User: The target is tRNA(adenine(34)) deaminase. At this site, leucine and isoleucine side chains lie among lysines and acidic residues, so a binder must cover greasy patches while accommodating the charges around them.

The target sequence: MINDKHFMDIANLEAQKAFQRGDYPAGCVIVKKGEIITKASSKGITTNNVTAHAELIAISKACKKLKTRFLEDVVVYTNIEPCLMCAKAMVYARIKKVVYGTEHQEYGNKKTFDILKQNGIGKDIEVVSGLDKNKASELLDKFFKTKTQI

The starting minibinder, which is the first reference: NEYEMFEDLFKHFREFRKERGSSGISREDLYNDLKDFFKEIFKDADDDDSEEDAEILARILLQ

This is the structural model for those sequences.
Amino acid sequence: MINDKHFMDIANLEAQKAFQRGDYPAGCVIVKKGEIITKASSKGITTNNVTAHAELIAISKACKKLKTRFLEDVVVYTNIEPCLMCAKAMVYARIKKVVYGTEHQEYGNKKTFDILKQNGIGKDIEVVSGLDKNKASELLDKFFKTKTQI
Amino acid sequence: NEYEMFEDLFKHFREFRKERGSSGISREDLYNDLKDFFKEIFKDADDDDSEEDAEILARILLQ
């Protein structure tokens, strides 16, 4: 039986791929009916594309693959809390479940989906936080230490 | 360590090896099996560079 930790392990591997390339260490996996339908790693730094977040890339690929704007029966796995841009994209795609690891570093708290829901947006999205968060947190620490020393 | 942090992934990898009858323990045997494992995991993903990705991920796990 495939479980949430298995899919988060793969998202963290995508994040390590981004890290080794010199990008922000975020990864994302989108699952439908227990099968991975798309995966992505962040590419914003190496492609000079401010919106090239792992979550947006994976959502865009999933919509193209399934020939639909709506991803109602998927689960999104990502190692770092989605920013407001990516969280809103999940609302537009009608995604019903998101699993993430560590909270967004800038705020220190999980506020992204709380902010949306407090404004009546994405109320029915199930959000699971903290899965494998130490793995994601350690990779973020390595990334920022490397950037500071360069 | 890497094995503890990817425990569920390695559990599924061991099951994959068992189903295909793989028993080799050399780095080359494990690398080739990991490549095939990731190709199977991503078989339904739309990914023009699936072979390159499988190679990269296999190298990450064996370093």
């Amino acid at each position: 039986m495939i479980n949430d930790k298995h899919f988060m392990d793969i998202a963290n591997l995508e994040a390590q791929k981004a890290f080794q390339r010199g990008d922000y260490p975020a990864g994302c996996v989108i699952v439908k009916k227990g099968e991975i339908i798309t995966k992505a790693s962040s590419k914003g730094i190496t492609t000079n594309n401010v919106t090239a977040h792992a979550e947006l890339i994976a959502i865009s690929k999933a919509c193209k693959k399934l020939k639909t704007r709506f991803l109602e029966d998927v689960v999104v796995y990502t190692n770092i809390e989605p920013c407001l841009m990516c969280a809103k994209a999940m609302v537009y795609a009608r995604i019903k479940k998101v699993v993430y690891g560590t909270e967004h570093q800038e705020y220190g708290n999980k506020k992204t989906f709380d902010i949306l829901k407090q404004n009546g947006i994405g109320k029915d999205i199930e959000v699971v936080s903290g899965l494998d968060k130490n793995k994601a947190s350690e990779l973020l620490d390595k990334f920022f230490k490397t950037k500071t020393q360069i | 360590n890497e094995y503890e942090m990817f425990e569920d992934l390695f559990k599924h990898f061991r099951e994959f090896r068992k189903e295909r009858g793989s028993s080799g323990i050399s780095r080359e045997d494990l690398y080739n099996d990991l490549k095939d494992f990731f190709k199977e995991i991503f078989k339904d993903a739309d990914d023009d560079d699936s072979e390159e990705d499988a190679e990269i991920l296999a190298r990450i796990l064996l370093q």

Reply: The structures and the direction of every binding change are computed, and none has been checked by measurement.

User: What does I41M+A45R do? Binder I41, in helix 2, grazes the target's H6, I10 and I36, and loop residue A45 rests on the target's I37.

Reply: The pair is predicted to destabilize the complex, leaving no reliable pose. Arginine may be unwelcome near the target's lysines, but the two effects cannot be separated.

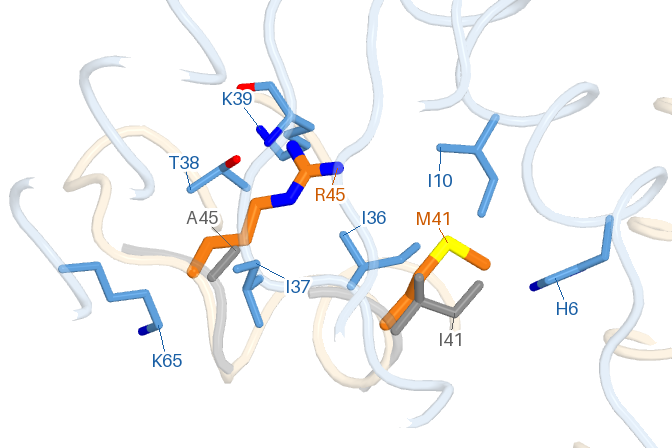
I41M+A45R overlaid on the reference pose near target I36 and I37, with old side chains gray, new ones orange and target residues blue. In every panel, a dashed line is a polar contact in that particular model; the discussion ignores those that don't recur across predictions.

User: And F42D+L57M? The binder's loop residue F42 lies against target I10, I36 and K39, and its L57, in helix 3, against target L13.

Reply: This mutant is predicted to destabilize the complex and has no dependable placement. Two hydrophobic contacts change at once, so neither mutation can be singled out.

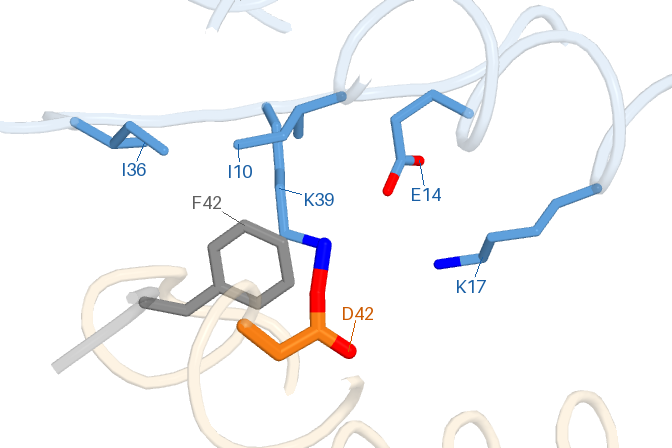
F42D beside target I10, I36 and K39.

User: What about A45L, enlarging the alanine on target I37?

Reply: Predicted stability is about the same. Leucine reaches target I36 and K39 as well as I37, but binder F6 loses target K135, perhaps offsetting the gain. The reference stays.

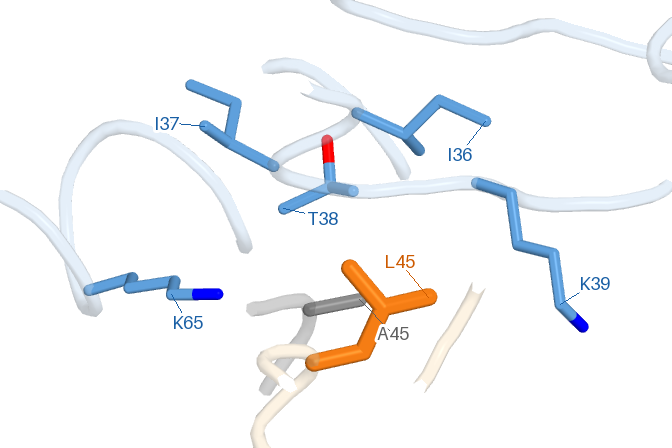
A45L beside target I36, I37 and K39.

User: And A45Y, at that same contact with target I37?

Reply: Tyrosine is predicted to destabilize the complex, and the pose becomes uncertain. Since leucine is tolerated, the rigid ring may be too bulky or the wrong shape.

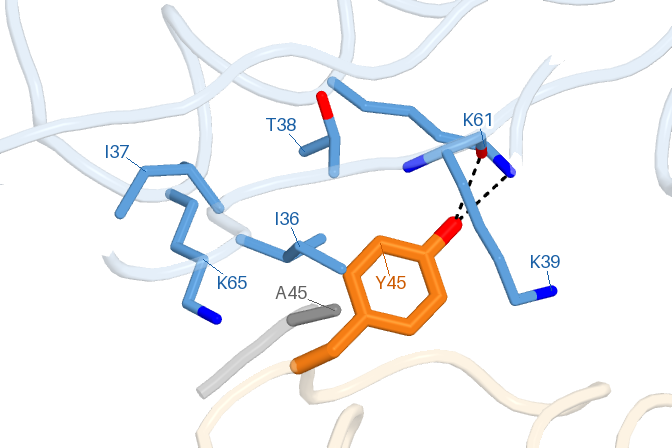
A45Y near target I37, K39 and K65.

User: How does I41S fare, given that the isoleucine only brushes target H6, I10 and I36?

Reply: It is predicted to leave stability essentially unchanged, and is not kept. Serine just skims target I36, while binder D49 and S50 gain a salt bridge and a hydrogen bond, respectively, to target K39. The isoleucine seems to contribute little.

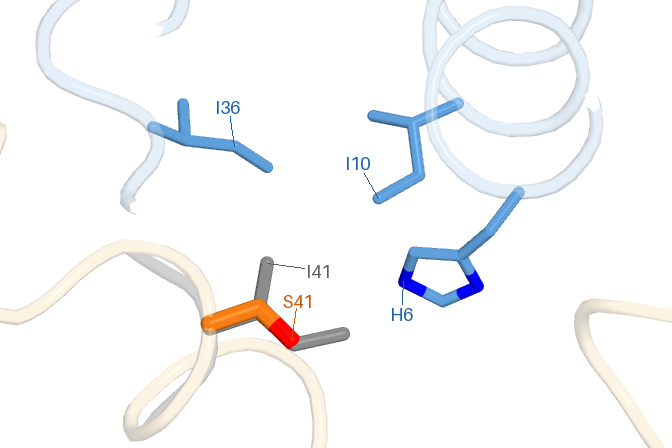
I41S near target H6, I10 and I36.

User: In helix 1, binder M5 leans on target K135, while L9 covers target D9 and I10 and makes a backbone hydrogen bond with that aspartate. What of M5A+L9H?

Reply: The prediction is a destabilized complex with no trustworthy pose. Lost methionine packing or a poorly fitting histidine ring could each explain it.

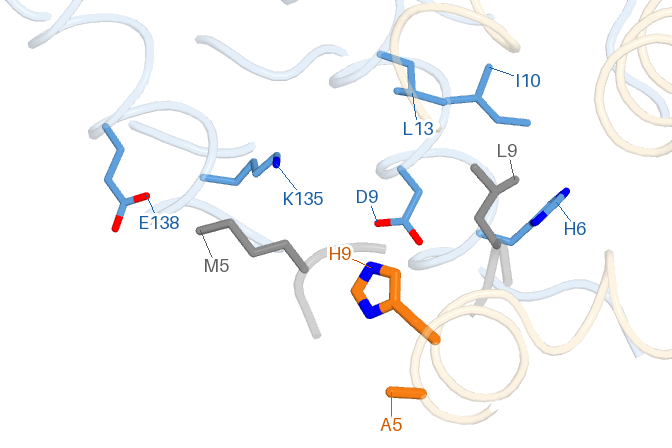
M5A+L9H overlaid on the reference pose near target D9, I10 and K135.

User: L9T+H12V changes that leucine on target D9 and I10, plus the histidine touching target I2 and H6. What happens?

Reply: Together they are predicted to stabilize the complex, and this mutant becomes the reference. Binder T9 hydrogen-bonds to target H6 and D9, and V12 sits against target H6. A small hydroxyl side chain plausibly suits those polar neighbors, though the credit belongs to the pair. Binder D8 also gains a backbone hydrogen bond to target D9, bringing two acids close.

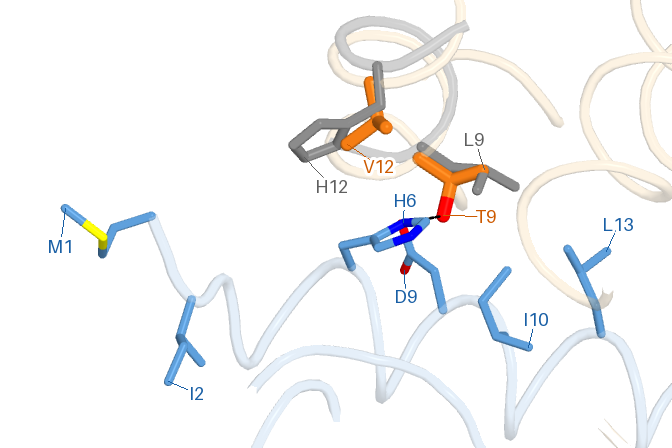
L9T+H12V beside target H6, D9 and I10.

User: What about D8N? Besides approaching target D9, that helix 1 aspartate contacts target K5.

Reply: It is predicted to stabilize the complex and joins the reference. Asparagine keeps both the contact with target K5 and the backbone hydrogen bond. It has a similar shape without the charge, so relief of repulsion is the likely reason.

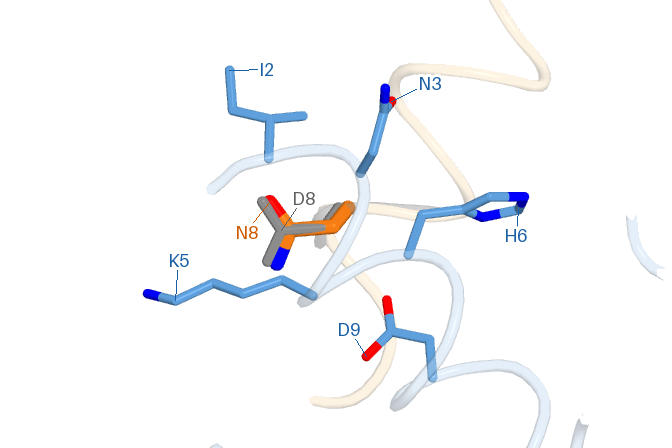
D8N beside target K5 and D9.

User: And V12L, where the valine rests on target H6?

Reply: Leucine is predicted to destabilize the complex. It touches the same histidine, so the contacts offer no explanation.

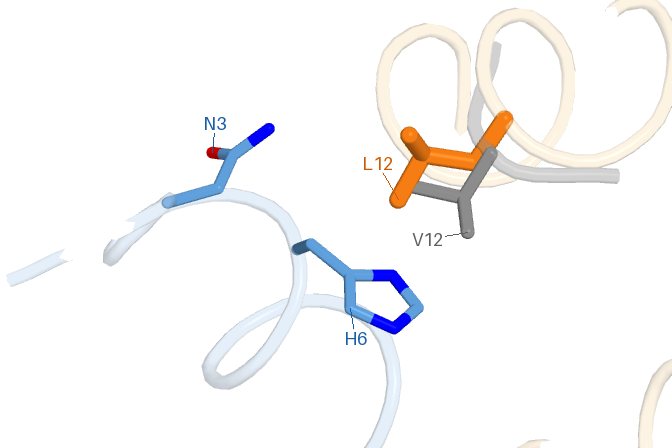
V12L beside target N3 and H6.

User: Binder E2, at the start of helix 1, has no lasting contact with the target. What does E2M do?

Reply: No appreciable change in stability is predicted, so the reference stands. Methionine only grazes target Q16, probably too lightly to matter.

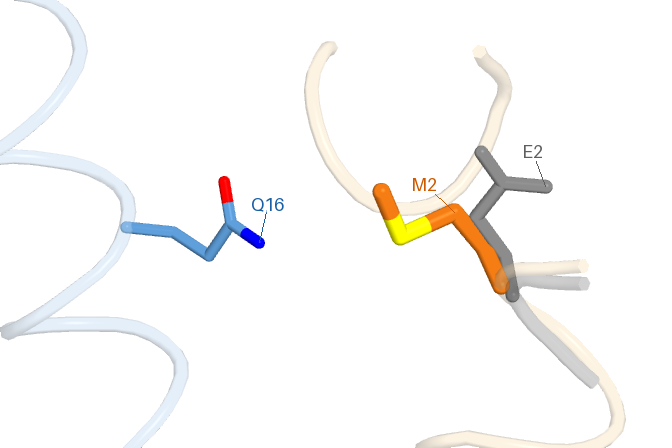
E2M near target Q16.

User: What about I60R? This helix 3 isoleucine lies across target L13, Q16, K17 and Q20.

Reply: Arginine is predicted to destabilize the complex greatly, and no convincing pose remains. It probably gives up compact hydrophobic packing while placing a positive charge beside target K17.

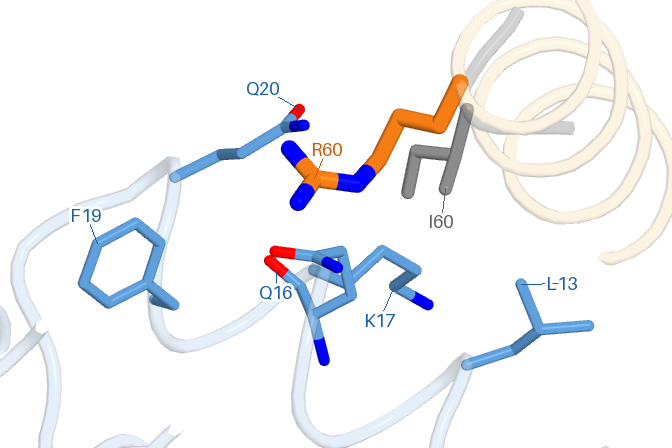
I60R overlaid on the reference pose near target L13, K17 and Q20.

User: And F6L, where the helix 1 ring covers target D9, N12 and L13?

Reply: Strong destabilization is predicted, with the binder's position unresolved. Leucine is hydrophobic too, which suggests that this patch needs the ring's breadth.

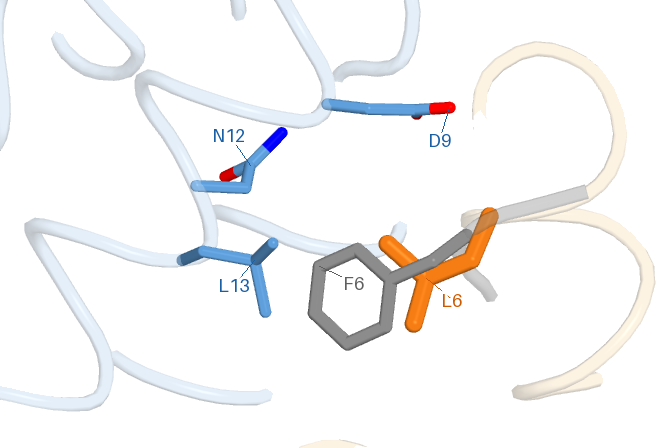
F6L beside target D9, N12 and L13.

User: What does F42D do alone? The phenylalanine still touches target I10, I36 and K39.

Reply: It is predicted to stabilize the complex greatly, giving a new reference. Aspartate leaves target I10, stays against I36 and K39, and forms a salt bridge with that lysine. The pose shifts: binder E4 gains a backbone hydrogen bond to target K135, and binder T9 trades a hydrogen bond to target D9 for one to the backbone of target H6. Charge pairing and reseating probably both help. The earlier F42D mutant included L57M and lacked the helix 1 mutations, and either difference could explain the contrast.

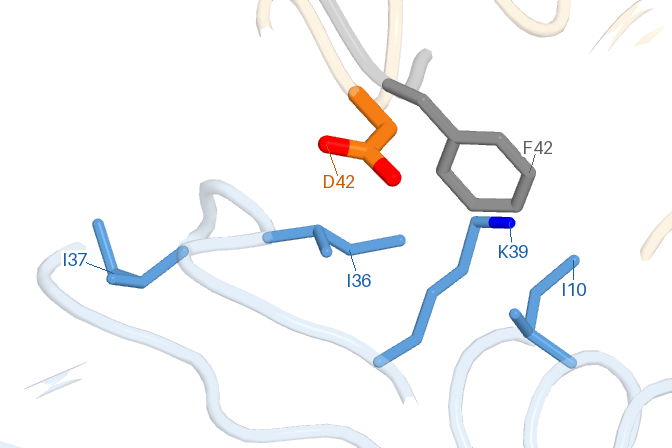
F42D beside target I36 and K39.

User: T9L restores the original leucine. The threonine now hydrogen-bonds to target H6, packs against H6 and I10, and has a backbone bond to target D9. How does it fare?

Reply: The complex is predicted to be much less stable, with no clear pose. Leucine is larger and has no hydroxyl, so threonine's size and hydrogen bonding appear important in this background.

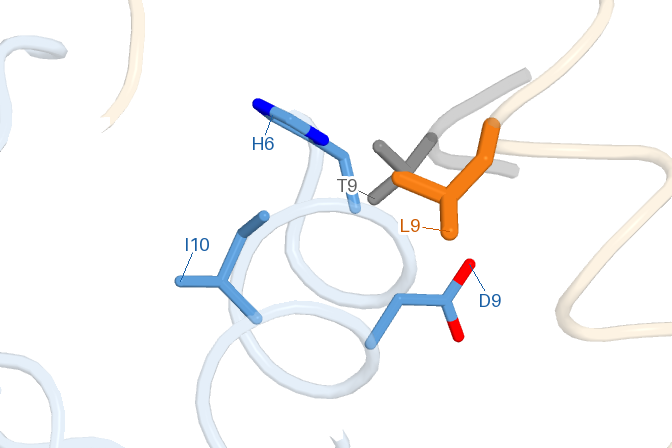
T9L overlaid on the reference pose near target H6, D9 and I10.

User: And A54G, at a helix 3 alanine with no steady target contact?

Reply: It is predicted to destabilize the complex sharply. Glycine makes no steady contact either, but binder E4 and T9 lose their hydrogen bonds to target K135 and the target H6 backbone, while other contacts rearrange. Glycine favors helices less than alanine, so a looser scaffold may be responsible.

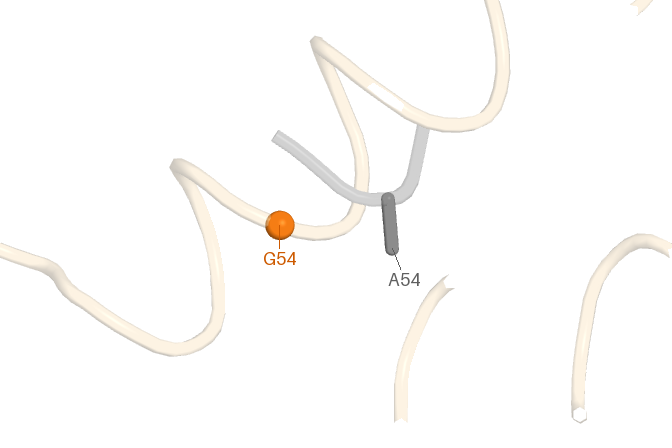
A54G, with the reference binder overlaid on the new pose and no target residue near enough to draw.

User: What about I41E, with the isoleucine now resting on target I36?

Reply: Glutamate is predicted to destabilize the complex. It hydrogen-bonds to target H6, and binder D42 gains a salt bridge to target K65, but binder F6, T9 and D42 lose packing on target N12, I10 and K39, respectively. Serine was tolerated in an earlier background, so the longer, charged side chain may be the trouble.

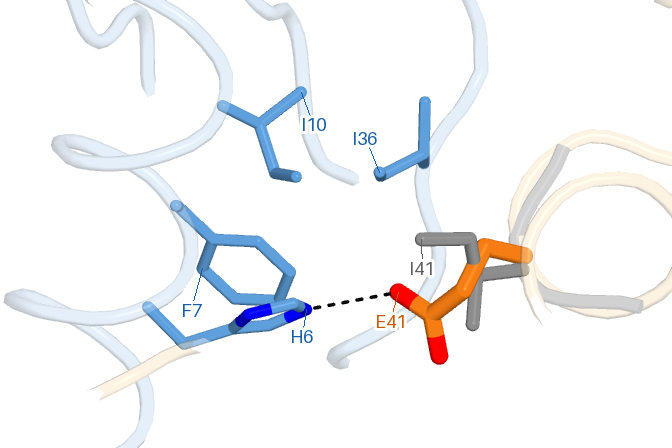
I41E near target H6, I10 and I36.

User: Which design comes out best overall?

Reply: The one carrying D8N+L9T+H12V+F42D. It is predicted to form a far more stable complex than the start, with a confidently modelled interface.

Its sequence: NEYEMFENTFKVFREFRKERGSSGISREDLYNDLKDFFKEIDKDADDDDSEEDAEILARILLQ

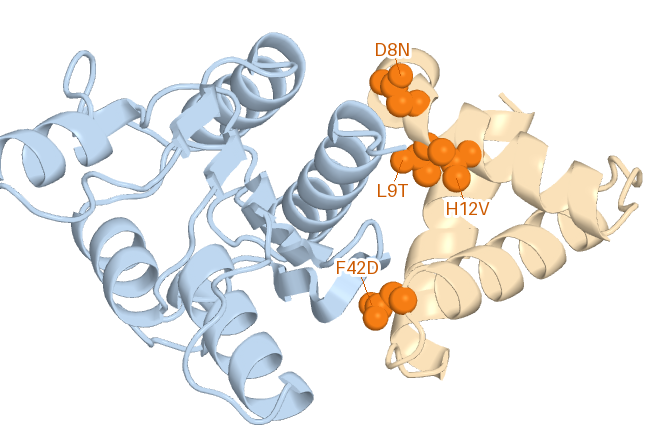
The whole final complex, with the target pale blue, the binder pale orange and side chains that differ from the start as orange spheres.

User: So what does this target want from a binder?

Reply: The predictions favor hydrophobic cover around target L13, supplied by binder F6, F38, I56 and L57, with an aromatic ring at position 6. Along target K5, H6 and D9, they favor small, uncharged binder residues: asparagine at 8, a hydrogen-bonding threonine at 9 and valine at 12. The target's lysines suit acids, with binder D42 pairing with K39, D44 with K65, and D53 with K17 and K39.

They also favor keeping binder I60 and A54, although neither holds a steady target contact in the final model. Going by the predictions, the binder should avoid an acid at 8 or 41, leucine at 6, 9 or 12, tyrosine at 45, glycine at 54 and arginine at 60.